# Side-chain changes in a helical minibinder against an mRNA interferase

Target mRNA interferase: MNVKRGDVFFADLSPVVGSEQGGTRPVLIIQNDIGNRFSPTVIIAAITAQIQKAKLPTHVEINAEKYGFERDSVILLEQVRTIDKSRLTDRITQLDHAVMEKVDGALMISLGLVKF

Starting minibinder, 94 residues: GEEEERERIRELLERIESAKDLAQELIEDAREEIEENPDLARAFRAAALWHLGLAQNLVAQGKEIIERSPVARELGEERLAELEEAVEEFAAEQ

Predicted structure:
Amino acid sequence: MNVKRGDVFFADLSPVVGSEQGGTRPVLIIQNDIGNRFSPTVIIAAITAQIQKAKLPTHVEINAEKYGFERDSVILLEQVRTIDKSRLTDRITQLDHAVMEKVDGALMISLGLVKF
Amino acid sequence: GEEEERERIRELLERIESAKDLAQELIEDAREEIEENPDLARAFRAAALWHLGLAQNLVAQGKEIIERSPVARELGEERLAELEEAVEEFAAEQ
């Protein structure tokens, strides 16, 4: 399976607990491409259509029509996981450079790499 | 070649606008949270400043490109100047 940073795949994230995003859903590949090539695991962020009112600086919006989603969605950079590649199913799309720069900023905040 | 230079300046202009627009949105998010959640507002502002810095850096890169490429200058100089002015006006407000 050929996986690149910026790819969006369907992935089976079950089982989960609490507020974790579960079920088969879109995920964004955020792991670097050396890791994507040589590791059996990938690092992902969950994508949801359900978070519209409790915005965090770790959220990045995705336009449905531009990227082929059924509904406008949000990438949740606070819901980062490492998963086995076997959880990935279909590749949906790849996000462009401008969107991935938004993801980079959200990750810096989420991971505490920018002081505030 | 020349077509690669045109594509490079087009992409850069899009990235500048995207970063500036997001920075503005994040500042509004910070303003909405400041009274009830001042720590969250600070996080939104930090995210905004990160994207503003990116926009400023990309403007500087754009100026370098149009100095070295007449094709990129013809295509992008006017838009780059408009974006630079918008970015710097926003920066002055922060």

The site comprised a helical stretch of the target from H97 to I109, a loop carrying K55, L56 and P57, the adjoining strand residues H59 and V60, and the tail from V114 to F116. No binding was measured, and all structures and outcomes described here were computational predictions.

In the starting design, binder helix 1 supplied the salt bridges, from R15 to target E101 and from E25 and D29 to target K55. Binder helix 2 laid mostly nonpolar side chains across the target's loop, helix and tail. Each variant was built on and compared with the reference, meaning the best design up to that point.

## The K55 loop and the nonpolar surface beside it

S18Y/D29W replaced binder S18, which grazed target A98 and K102, and binder D29, which lay against target K55 in a salt bridge. The variant ranked far worse than the starting design. It could not be placed on the target with confidence. Removing the charge opposite the lysine may have contributed, but the mutations were not separated.

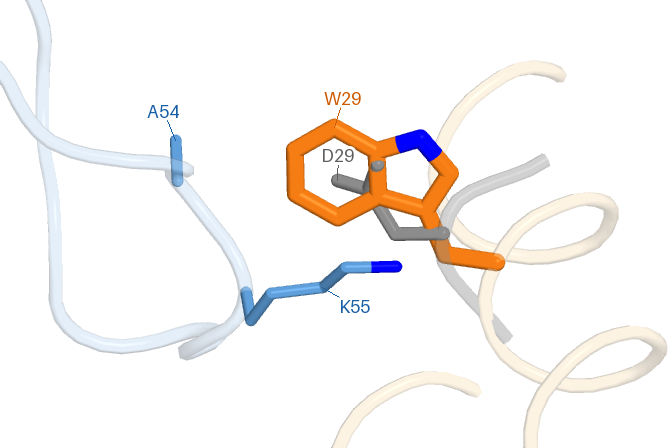
D29W is shown near target A54 and K55, with the old side chain gray, the new one orange and target residues blue. Only one of the repeated predictions is pictured each time, with dashes for its possible hydrogen bonds; only those that persist from model to model count as bonds in the text.

F44W/A47I enlarged binder F44, which rested on target K55, L56 and P57, and binder A47, which met target I109. The pair was predicted to be highly damaging. No reliable binding mode emerged, possibly because this closely fitted surface lacked room for an indole, a branched side chain or both.

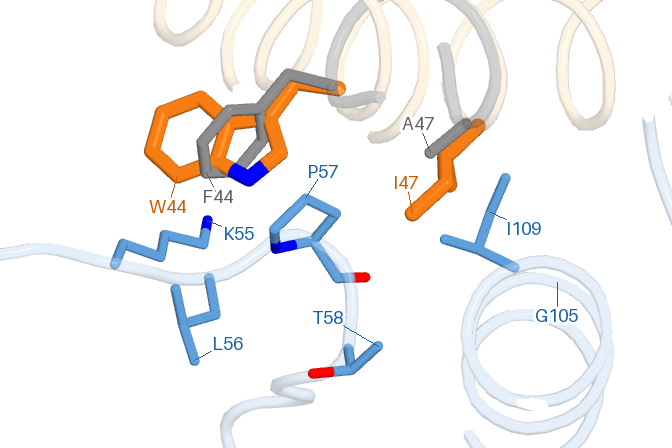
F44W and A47I are shown with target K55, L56, P57, T58, G105 and I109.

A43T altered a binder alanine that sat against target F116. The mutation was computed to be unfavorable. Threonine kept that contact, while binder R15 gained packing against target A98 and binder R42 against target F116. The contacts did not explain the decline, although a larger, partly polar residue may have suited the spot less well than a methyl group.

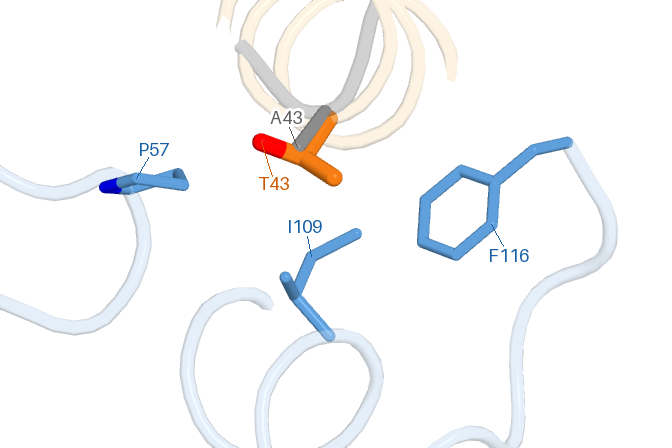
A43T is shown beside target P57, I109 and F116.

## The edge of the site at H97

E11D/E14V/E74A replaced three binder glutamates. E11 brushed target H97, whereas E14 on helix 1 and E74 on helix 3 had no stable partner on the target. The variant was predicted to improve binding and became the reference. Binder D11 still only brushed the histidine, V14 and A74 made no lasting contact, and binder R15 now also reached target A98. The gain could not be assigned to any one mutation.

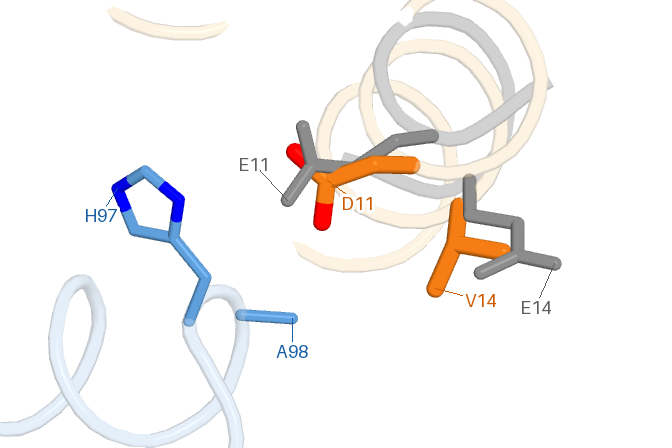
E11D and E14V are shown near target H97 and A98.

D11H exchanged the binder's new aspartate, in marginal contact with target H97, for histidine. The calculation strongly disfavored it. H11 packed against target H97, but binder R15 lost its contact with target A98. The ring may have disturbed the nearby arginine, or the negative charge may have mattered more than close packing.

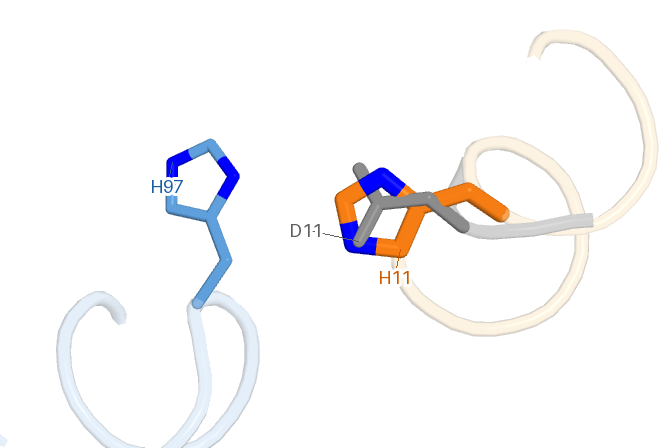
D11H is shown beside target H97.

## The target helix and its flanks

R15M/F44Y changed binder R15, which lay along target H97, A98 and E101 and formed a salt bridge with the last, together with binder F44 on the target's K55–P57 loop. The variant was predicted to impair binding severely. Its position on the target was uncertain. Methionine cannot form the salt bridge and tyrosine brings a hydroxyl to a largely nonpolar contact, so either could have been responsible.

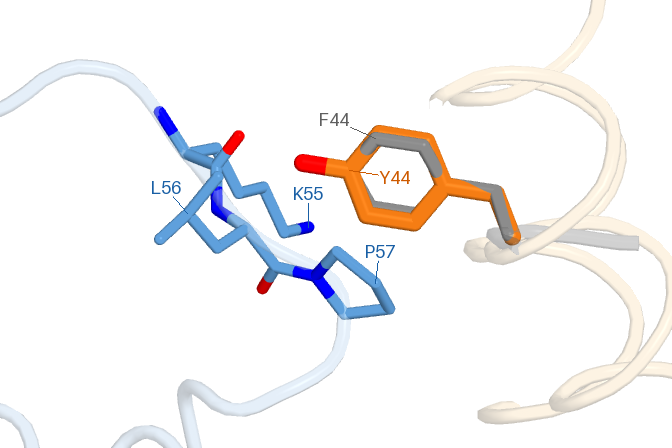
F44Y is shown with target K55, L56 and P57, with the variant laid onto the earlier design's pose.

L22I/D29N altered binder L22, which leaned on target K102, and binder D29, the partner of target K55. It ranked far below the reference and gave no trustworthy model of the complex. Both mutations preserved size, but asparagine removed a charge and isoleucine moved a branch next to the backbone, where helices accommodate it less well. Either effect was a plausible cause.

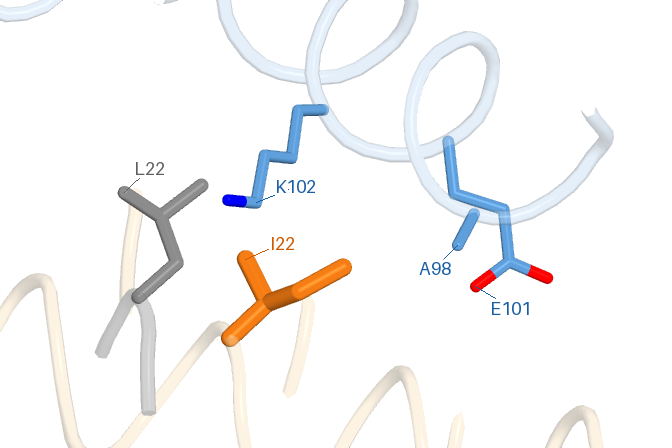
L22I is shown near target A98, E101 and K102.

R15S/S18D/L58N removed the binder arginine spanning target H97, A98 and E101. It also changed binder S18, at the fringe of target A98 and K102, and binder L58, at the fringe of target E101. The combination was computed to be very unfavorable. S15 made only a hydrogen bond to target E101, while D18 grazed target A98 and N58 grazed target E101. Loss of the arginine's charge and reach was a likely contributor.

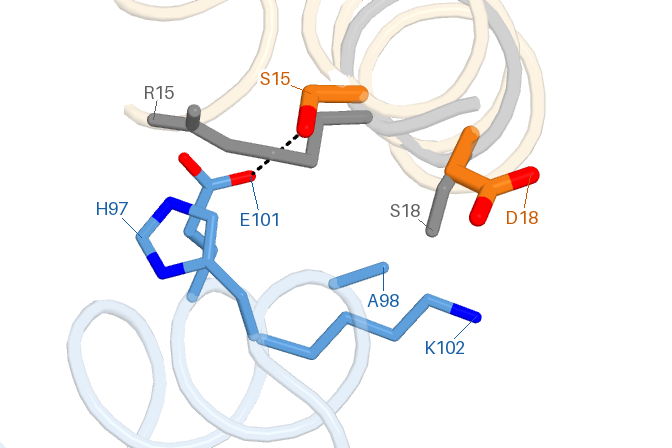
R15S and S18D are shown with target H97, A98, E101 and K102.

D11S put a small neutral residue in place of the binder aspartate that skimmed target H97. The variant ranked worse. Serine made no persistent target contact. Together with D11H, this suggested a preference for an acid at position 11, despite its slight contact with the target.

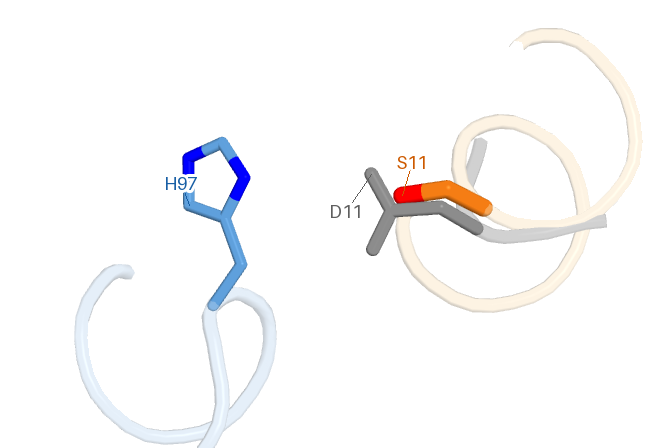
D11S is shown next to target H97.

## The periphery of the interface

V14E restored the original glutamate at a binder position where valine had no steady contact. The change was predicted to be tolerated, ranking about level with the reference, and V14 was retained. E14 formed a salt bridge with target K66 but also approached target D96, so attraction and repulsion may have cancelled. This suggested that E14V had contributed little to the earlier gain.

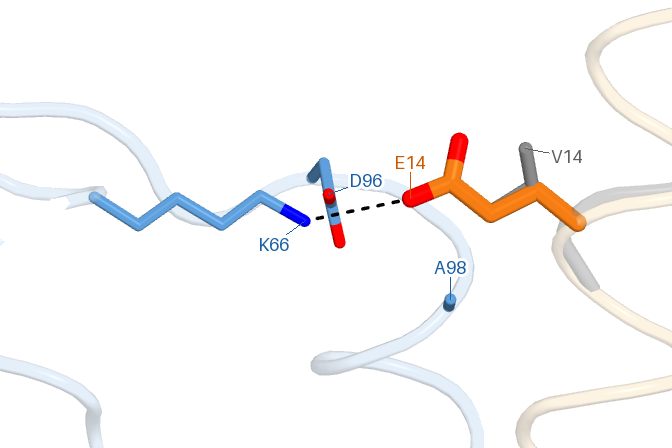
V14E is shown with target K66, D96 and A98.

E5D/N57R changed one residue on binder helix 1 and one on helix 2, neither in regular contact with the target. The pair was computed to be favorable and was carried forward in the new reference. Neither D5 nor R57 engaged the target steadily, so direct contacts offered no explanation.

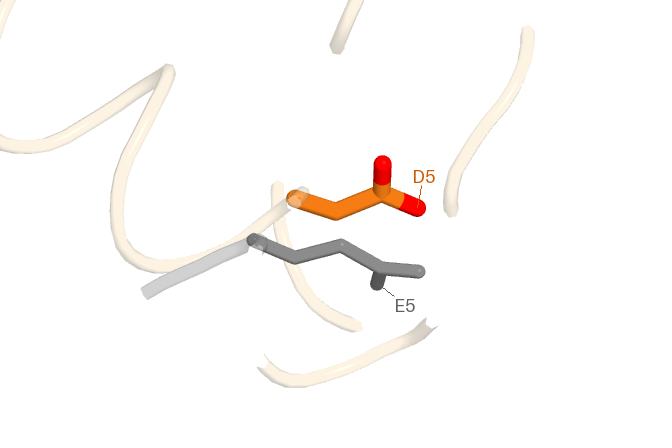
E5D is shown with no target residue close enough to be drawn.

## The F116 tail and the charges around K55

E25R/A43L reversed the charge of binder E25, which paired with target K55 while lying near target E61, and enlarged binder A43 against target F116. The variant was strongly disfavored by the calculation. R25 lost the salt bridge and sat near the like charge of target K102, while L43 touched target P57, I109 and F116. The charge penalty may have outweighed the broader packing, or leucine may itself have crowded the surface.

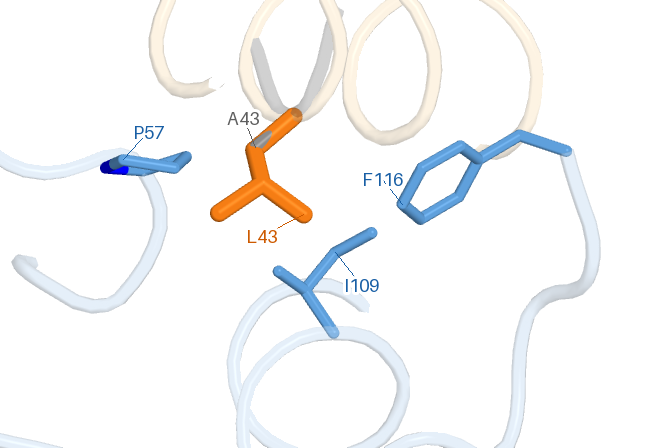
A43L is shown against target P57, I109 and F116.

D29W/R42L replaced the binder aspartate bridged to target K55 and a binder arginine that only just reached target F116. It was predicted to impair binding. W29 still lay against the lysine and L42 remained marginal, but the salt bridges to target K55 from binder positions 25 and 29 were both gone. Aromatic packing appeared to be a poor substitute for charge pairing.

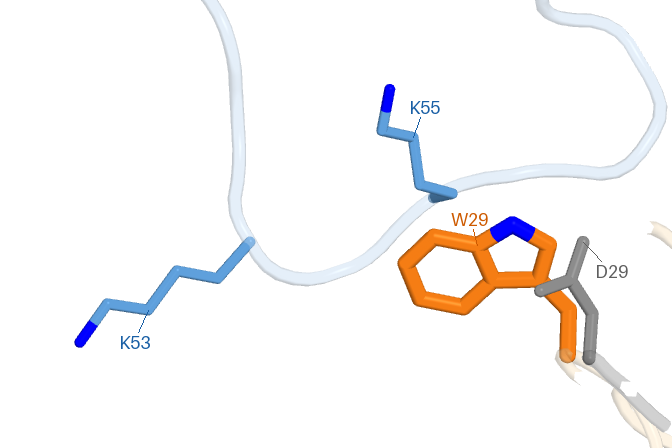
D29W is shown with target K53 and K55.

A46M lengthened another binder alanine in contact with target F116. The variant ranked much worse. Methionine reached target V114 as well as F116, but binder L40 came away from target P57. The longer side chain may have propped helix 2 off the target loop.

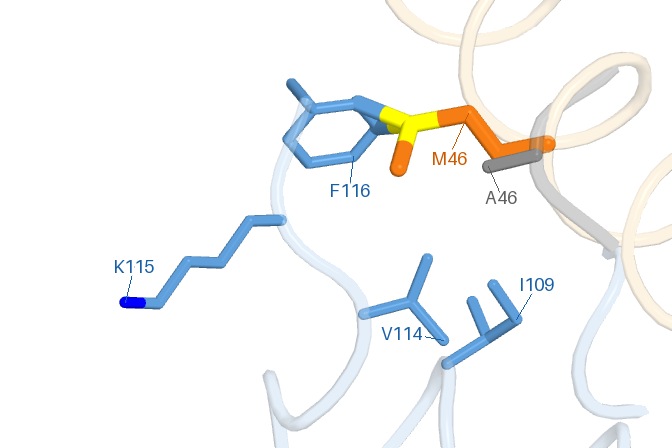
A46M is shown among target I109, V114, K115 and F116.

E25S/L54M changed the binder glutamate paired with target K55 and the binder leucine resting on target E101. The pair was predicted to be very damaging. S25 and M54 each kept only a glancing contact with the former partner. Both the missing salt bridge and the looser packing could have contributed.

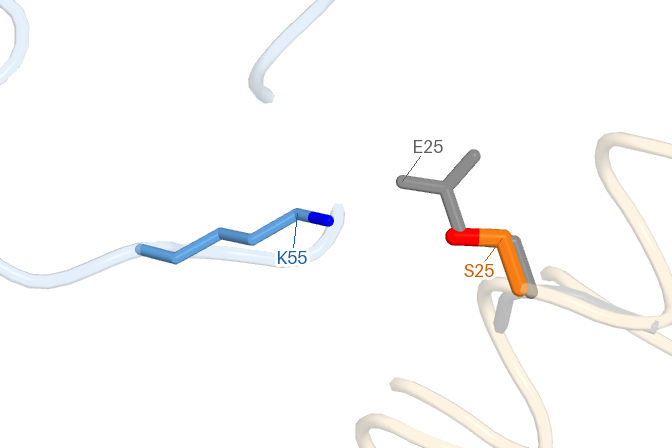
E25S is shown beside target K55.

## The surface from K102 to the K55 loop

L22Y introduced an aromatic ring where binder L22 lay against target K102. The mutation was predicted to be advantageous, and the variant became the reference. Y22 kept the lysine contact. Binder L40 gained packing against target L56 and binder R42 against target F116, while binder R15 lost target A98. The ring may have offered a broader surface to the lysine's aliphatic chain and settled the binder toward the loop and tail.

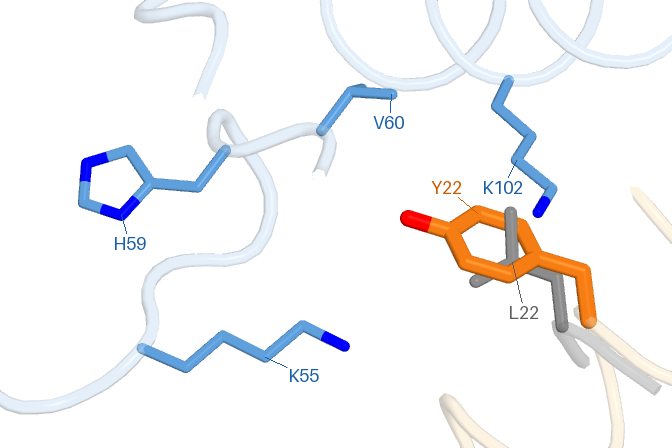
L22Y is shown with target K55, H59, V60 and K102.

E25A/L40G/A43R altered binder E25, bridged to target K55, binder L40, on target L56 and P57, and binder A43, on target F116. The variant was computed to be highly unfavorable. No dependable arrangement of the complex was obtained. Possible causes included the lost charge, a flexible glycine in helix 2 and a bulky cation at a nonpolar contact.

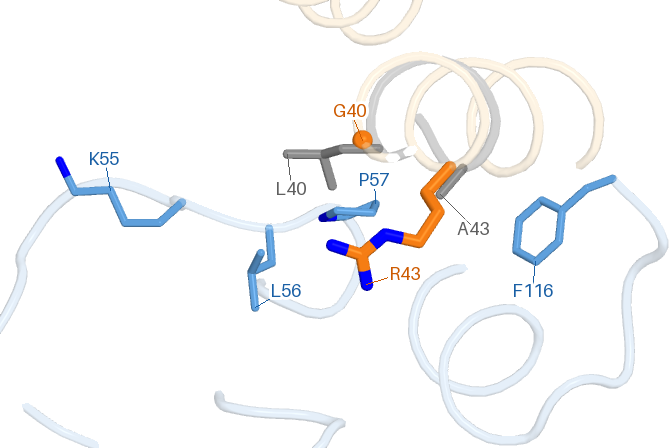
A43R and L40G are shown with target K55, L56, P57 and F116.

D11Y/D29W placed aromatic residues at the binder aspartates that brushed target H97 and paired with target K55. It ranked far worse than the reference. Each ring packed against the corresponding target residue, but binder R15 no longer lay on target H97, and target K55 lost its salt bridges to the binder. As in earlier variants at these positions, rings seemed unable to replace the acids.

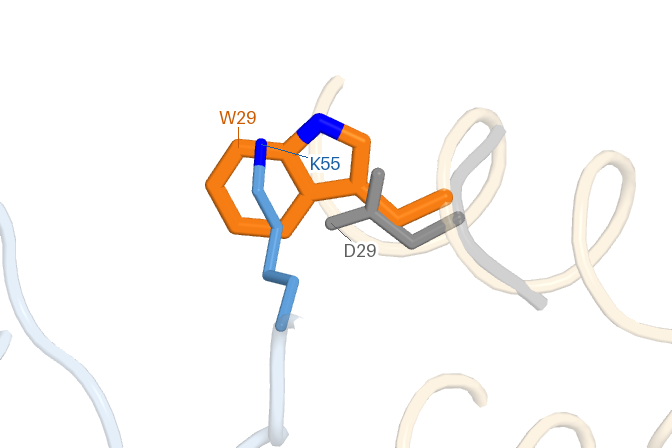
D29W is shown next to target K55.

L26I/F44V changed binder L26, which had no consistent target contact, and binder F44, which covered target K55, L56 and P57. The variant was predicted to impair binding greatly. I26 stayed out of contact and V44 scarcely reached target P57. Binder L40 also lost target L56 and P57, and binder E25 lost its salt bridge. This suggested that the phenyl ring supported the whole loop contact, although an effect of L26I was not excluded.

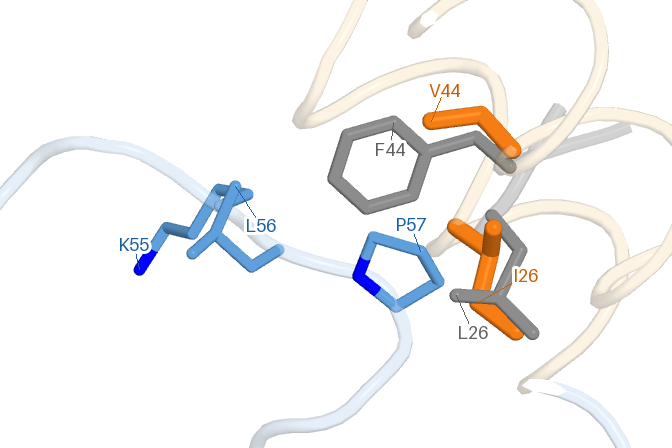
F44V and L26I are shown near target K55, L56 and P57.

## The interface as a whole

The best design carried E5D/E11D/E14V/L22Y/N57R/E74A. It ranked far better than the starting design, and its interface was predicted with confidence.

Final minibinder: GEEEDRERIRDLLVRIESAKDYAQELIEDAREEIEENPDLARAFRAAALWHLGLAQRLVAQGKEIIERSPVARALGEERLAELEEAVEEFAAEQ

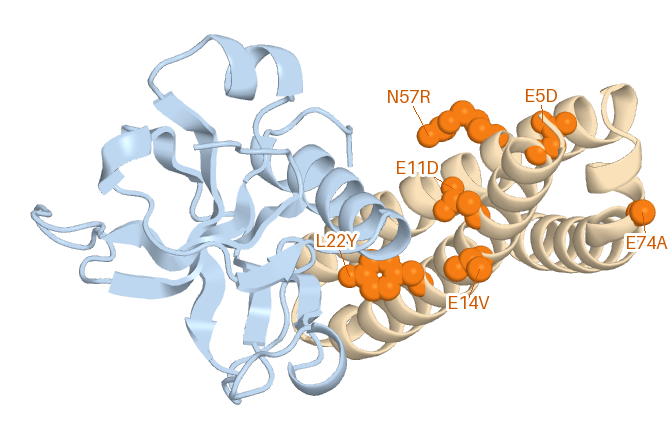
The final complex is shown with the target pale blue, the binder pale orange and the side chains that differ from the start as orange spheres.

On binder helix 1, the predictions favored complementary charges: arginine at 15 for target H97 and E101, and acids at 25 and 29 for target K55, although these positions were changed only alongside others. Single mutations supported aspartate over histidine or serine at 11, and tyrosine over leucine at 22, against target K102.

On binder helix 2, they favored a close nonpolar fit, with L40 and F44 on the target loop, alanines at 43, 46 and 47 against target F116 and I109, and L54 on target E101. Binder R42 also lay against target F116. Binder W50, on target D104, G105 and M108, and binder H51, on target K102, completed the interface but were never varied.

The predictions disfavored variants that removed or reversed the paired charges, replaced binder F44 or enlarged those alanines. Added contact from a bulkier residue was a poor guide to the computed outcome, particularly when an existing salt bridge or loop contact was lost with it.